# Side-chain swaps in a minibinder against a DUF7674 protein

The target is a DUF7674 domain-containing protein from Bacteroidota. Its site is a mostly helical surface that mixes aromatic and aliphatic side chains with polar and charged ones.

Target sequence: MKQLKTWDNYDRSPNSVENSLIMSDLSEEMAKWVEEGDEIDARRLMDTIERYFHEGDLPLTSIIYTDFLVTIMEAKRETRELIKTMMGSETKKNYFKLFNFYRESDS

Starting minibinder, 92 residues: SALLELARDNVLDALEDFAEALEKRAKTDEDRRVVRIAYDLVERFEEADDDGELLVELMQLEKRARGRVGEDDRKHFLYTVARYDYVREETQ

The two are predicted to dock like this:
Amino acid sequence: MKQLKTWDNYDRSPNSVENSLIMSDLSEEMAKWVEEGDEIDARRLMDTIERYFHEGDLPLTSIIYTDFLVTIMEAKRETRELIKTMMGSETKKNYFKLFNFYRESDS
Amino acid sequence: SALLELARDNVLDALEDFAEALEKRAKTDEDRRVVRIAYDLVERFEEADDDGELLVELMQLEKRARGRVGEDDRKHFLYTVARYDYVREETQ
């Protein structure tokens, strides 16, 4: 068991625990969309992500940035392109920032 | 901010763990060169006041480390660095 210590040290406030639970729920919903092709649920999820980028505190948004958006970066190209059409403006801005960061490490 | 400092400390911790994981599996001279690069970055990151160029070097290390470290260790390192970069930009 080697990959939970960053979370344990991240933030001990109640928001830290809720952020982890939220991220787990979002990951489950995205997996269901990918497996089942349910665009209605996927659009609802992406609307929620956009709201979180607008209204969420930094502990929440930083986890979404690295755990949720990275998952999209690793998806099949077709799935990735479809999800991009569902992104709001803040989500899209952060996606491309992460994409550029991720692509530079690929050199 | 406390969040920025925590995210930076998490990078240092993740980099130290990464260097140890690379060292444990090193077999070739090239493997050992990657290990030396990683430990050099630990020292430089720990002491740096301005770590923008160091973030680029950390990402280059991750790329050179592919195939030399477990996938879970690679992903943890990559995500920890990316989170720090995000937090830095959002706290300016």

The binder initially meets the site mainly through helix 4, with help from helices 1 and 3. Each step alters the incumbent, the best design so far. All structures and outcomes here reflect how a prediction model sees the interface, and none is a laboratory measurement.

## Step 1: Y86R

Swapping Y86R in helix 4 underperforms the starting design in silico by a wide margin. The tyrosine lies against target L58, T61, S62 and Y65 and hydrogen-bonds to T61. With arginine, the binder cannot be placed reliably, suggesting that a flexible, charged chain is a poor substitute for the ring. Y86 stays.

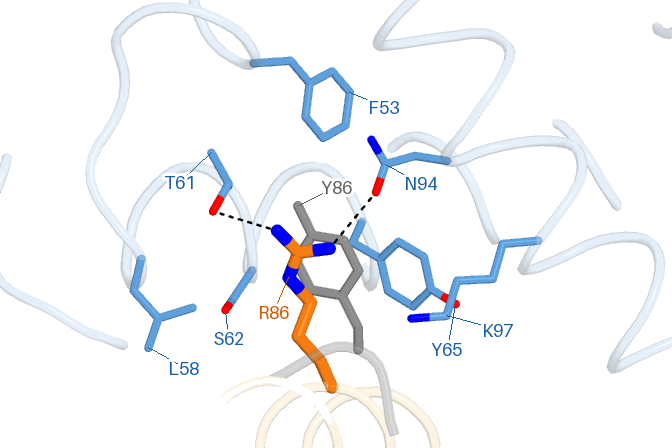
Y86R, with the old side chain in gray, the new in orange, and target residues including L58, T61, S62 and Y65 in blue. Here and below, any dashes link polar atoms that lie close in one sampled model; the discussion ignores those that don't recur across predictions.

## Step 2: Y79R

Y79R, also in helix 4, outperforms the incumbent and is carried forward. The tyrosine touches target V70 and hydrogen-bonds to E74. Arginine keeps the V70 contact, rests on target T66, hydrogen-bonds to T71 and forms a salt bridge with D67. This charge pairing plausibly explains the gain. Helix 3 also picks up contacts, although binder K75 loses its salt bridge to target E74.

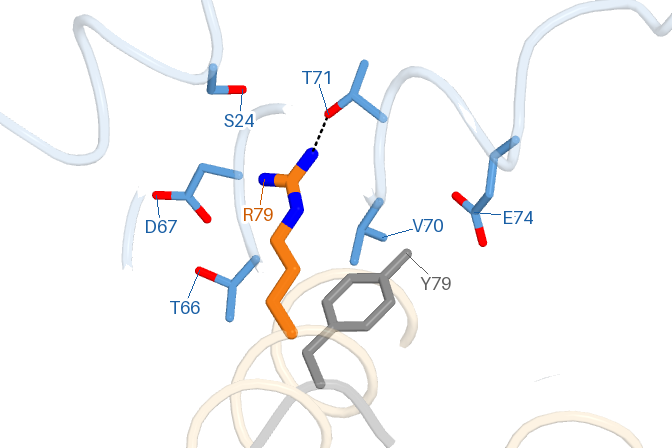
Y79R beside target T66, D67, V70, T71 and E74.

## Step 3: L55Y and Y86F

Together, L55Y in helix 3 and Y86F in helix 4 underperform, and neither is kept. Binder position 55 touches target F101 either way. Phenylalanine preserves the packing at 86 but lacks the hydroxyl that bonds to target T61. That may be the cost, though the two swaps cannot be separated.

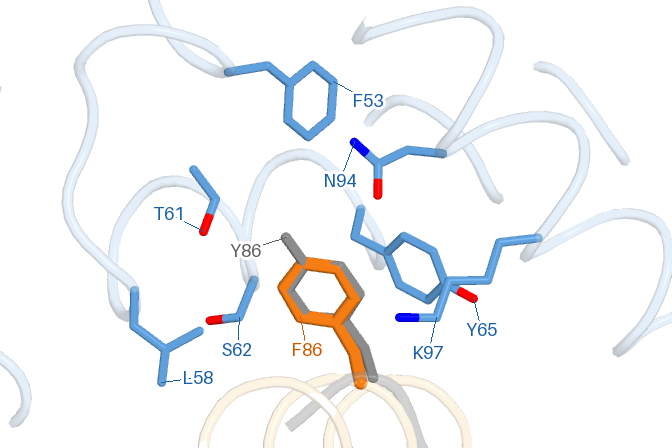
Y86F among target L58, T61, S62 and Y65.

## Step 4: L78I

With L78I in helix 4, the design underperforms the incumbent. Leucine sits against target V70 and Y102, whereas isoleucine only grazes E74 and Y102. Branching closer to the backbone probably fits this surface less well, and leucine is retained.

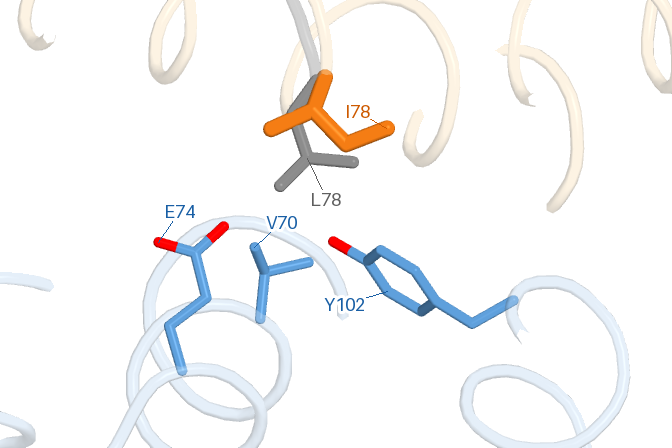
L78I near target V70, E74 and Y102.

## Step 5: Q60R and A82L

Combining Q60R in helix 3 with A82L in helix 4 outperforms in silico, giving a new incumbent. Alanine scarcely reaches the target, while leucine settles onto target L98 and F101, apparently filling a hydrophobic gap. Binder R60 stays against target S105 and trades a hydrogen bond to that residue's backbone for one to S107. Either swap could be responsible on this evidence.

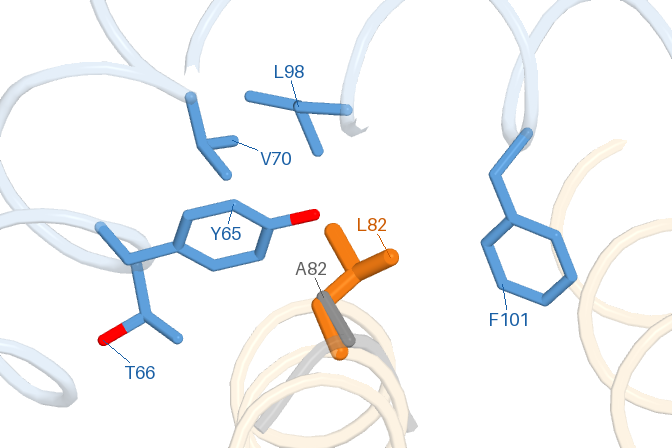
A82L facing target Y65, T66, V70, L98 and F101.

## Step 6: R83I

The helix 4 swap R83I underperforms heavily and is dropped. Arginine lies along target S62 and T66, hydrogen-bonds to T66 and pairs with D67. Isoleucine can make neither polar interaction, which may be why the prediction finds no dependable binding arrangement.

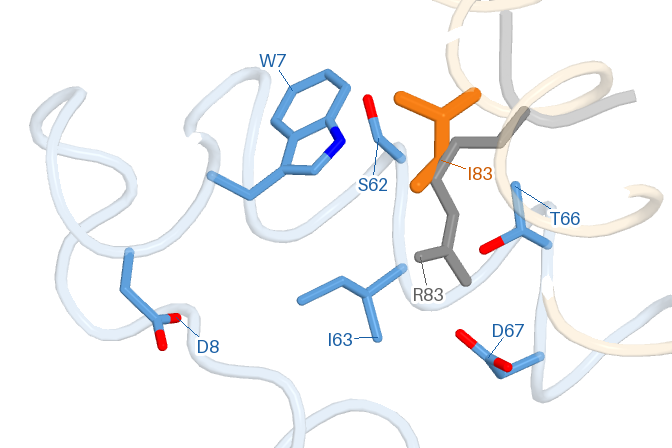
R83I with target S62, I63, T66 and D67.

## Step 7: L78I and T91S

Paired in helix 4, L78I and T91S greatly underperform, so the incumbent stands. Binder position 78 loses its hold on target Y102, as do binder K63 and R66. Position 91 only brushes target L58 before and after. Disruption around target Y102 seems the likelier cause, given step 4, but T91S may contribute.

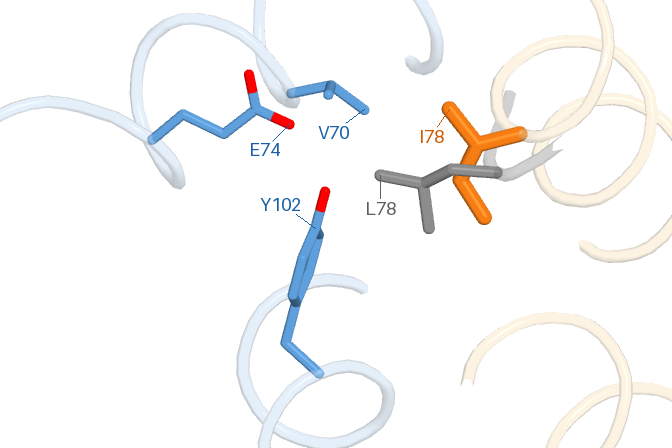
L78I alongside target V70, E74 and Y102.

## Step 8: Y86H

Y86H underperforms by a large margin and is discarded. Histidine still meets target S62 and Y65 but loses L58 and T61, including the hydrogen bond. The smaller, more polar ring appears unable to span the patch that tyrosine covers.

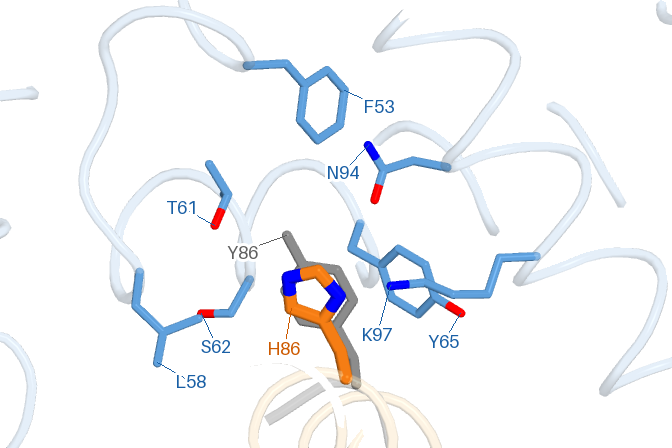
Y86H surrounded by target L58, T61, S62 and Y65.

## Step 9: D85Q

A design carrying D85Q in helix 4 outperforms the incumbent and replaces it. Both side chains touch target F101, but glutamine adds a hydrogen bond to target Y65. A longer, neutral amide probably suits these aromatic neighbours better than a carboxylate. Elsewhere, binder L55 gains contact with target F101, and binder E62 with target Y102.

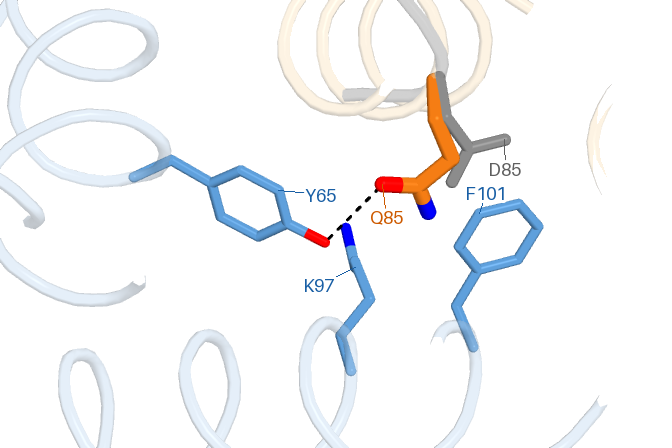
D85Q next to target Y65, K97 and F101.

## Step 10: Q85K and Y86M

The adjacent swaps Q85K and Y86M underperform severely, and both are rejected. Lysine stays on target F101 but gives up the hydrogen bond to Y65. Of the tyrosine's target partners, methionine retains only Y65. Both positions lose interactions, so the blame cannot be assigned to either alone.

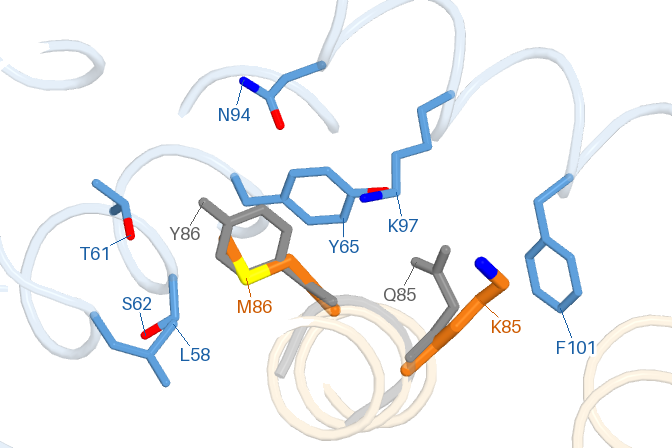
Y86M and Q85K with target L58, T61, Y65 and F101.

## Step 11: R74E

Reversing a helix 4 charge with R74E underperforms in silico. Binder R74 forms a salt bridge with target E74, which happens to share its number. The new glutamate makes no lasting target contact, plausibly because the acids repel, and binder E62 lets go of target Y102. The arginine remains.

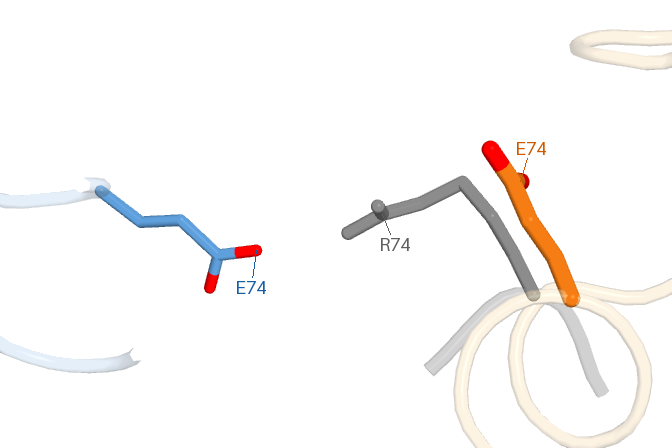
The binder swap R74E opposite target E74.

## Step 12: M59F and R83Q

When M59F in helix 3 accompanies R83Q in helix 4, the design underperforms markedly and is set aside. Phenylalanine keeps target F101 but loses Y102. Glutamine touches target T66 and hydrogen-bonds to S62, yet lacks the salt bridge to D67. A need for positive charge at 83 would fit step 6 too, although M59F confounds the comparison.

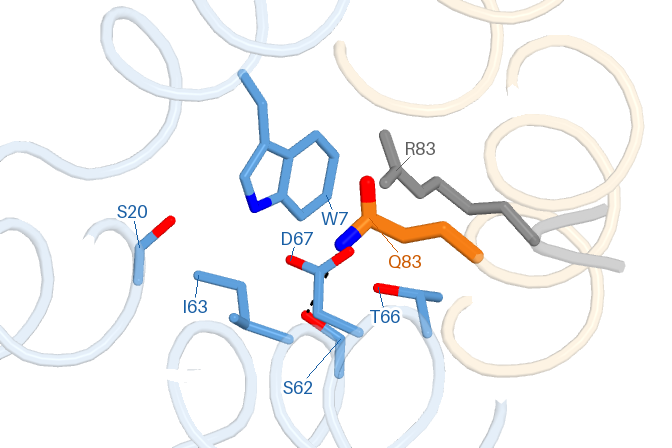
R83Q near target S62, I63, T66 and D67.

## Step 13: R66A and E90L

R66A, in the loop before helix 4, and E90L, within that helix, together underperform by far. Alanine removes a hydrogen bond to target Y102. Leucine maintains contact with target L58 but forfeits the salt bridge to K97. Either polar loss could matter, and neither swap is adopted.

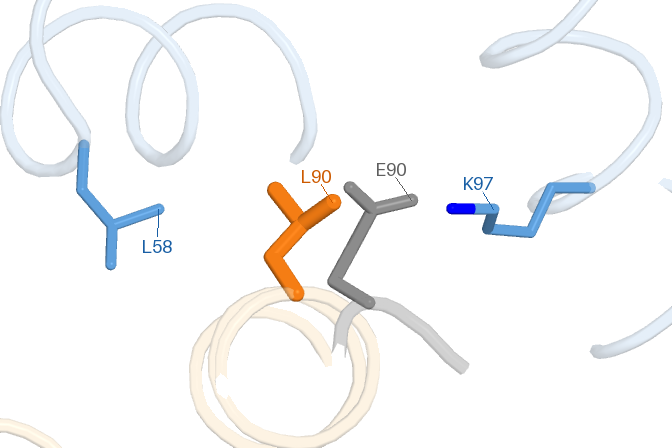
E90L beside target L58 and K97.

## Step 14: Y86L and V87P

Introducing Y86L and V87P makes the design underperform drastically, leaving the incumbent in place. Both original residues touch target L58, and after the swaps the binder's position is uncertain. Leucine lacks the tyrosine's ring and hydroxyl, while proline may distort helix 4. Their effects cannot be told apart.

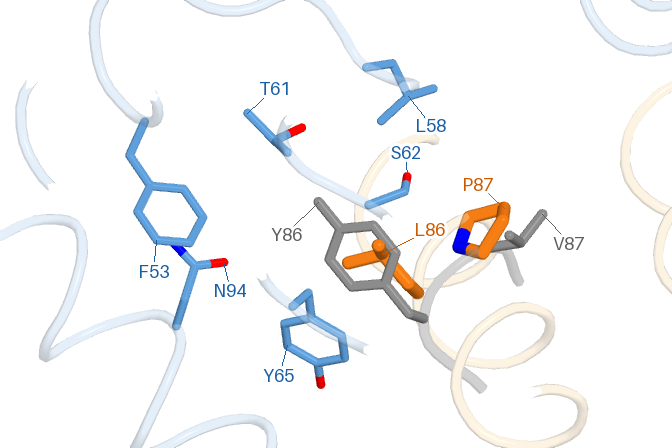
Y86L and V87P near target L58, T61, S62 and Y65.

## Step 15: L12Y

L12Y in helix 1 roughly matches the incumbent in silico and is not carried forward. Neither side chain consistently touches the target, which probably accounts for the indifference.

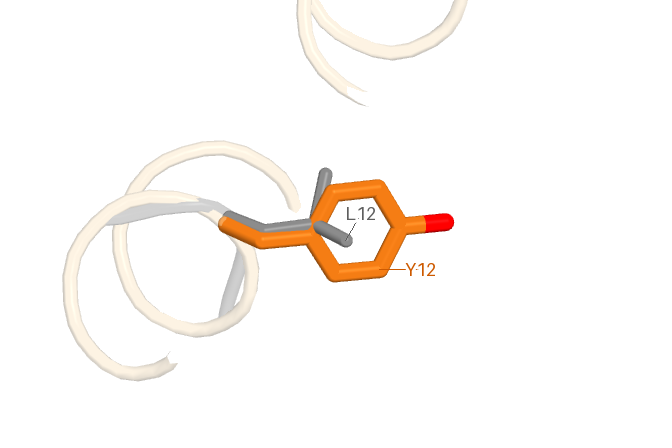
L12Y, with no target residue close enough to draw.

## Step 16: R60Q

The helix 3 reversion R60Q performs about level with the incumbent, which keeps R60. Both residues rest against target S105, and glutamine also hydrogen-bonds to its backbone. Arginine thus seems dispensable here, pointing to A82L as the likelier source of the gain in step 5.

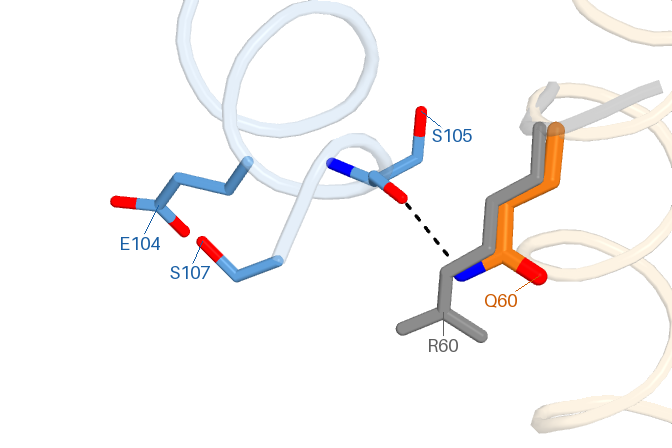
R60Q with target E104, S105 and S107.

## The resulting design

The best design is the incumbent from step 9, carrying Q60R, Y79R, A82L and D85Q. It far outperforms the start in silico, and its interface is predicted with confidence.

Final sequence: SALLELARDNVLDALEDFAEALEKRAKTDEDRRVVRIAYDLVERFEEADDDGELLVELMRLEKRARGRVGEDDRKHFLRTVLRYQYVREETQ

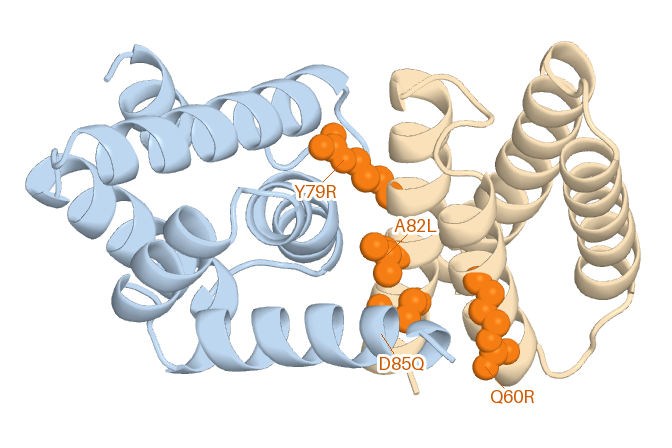
The whole final complex, with the target in pale blue, the binder in pale orange and side chains that differ from the start as orange spheres.

## What this target wants

The predictions favor an interface carried by binder helix 4. At position 86 they prefer tyrosine, whose ring covers target L58, S62 and Y65 while its hydroxyl can bond to T61. Every design replacing it underperforms, though only arginine and histidine are tested alone.

They also favor complementary charges: binder arginines at 79 and 83 for target D67, arginine at 74 for target E74 and, less certainly, glutamate at 90 for target K97. Against the target's hydrophobic and aromatic surface, the preferred binder residues are leucine at 78 for Y102, probably leucine at 82 for L98 and F101, and glutamine at 85 for Y65. Binder M59 and R66 add contacts with target Y102, but their individual worth is untested.

Binder positions 12 and 60 tolerate the swaps tried. The predictions argue against replacing Y86, removing or reversing the paired charges, using isoleucine at 78 and, on general chemical grounds as well as a combined swap, placing proline within helix 4.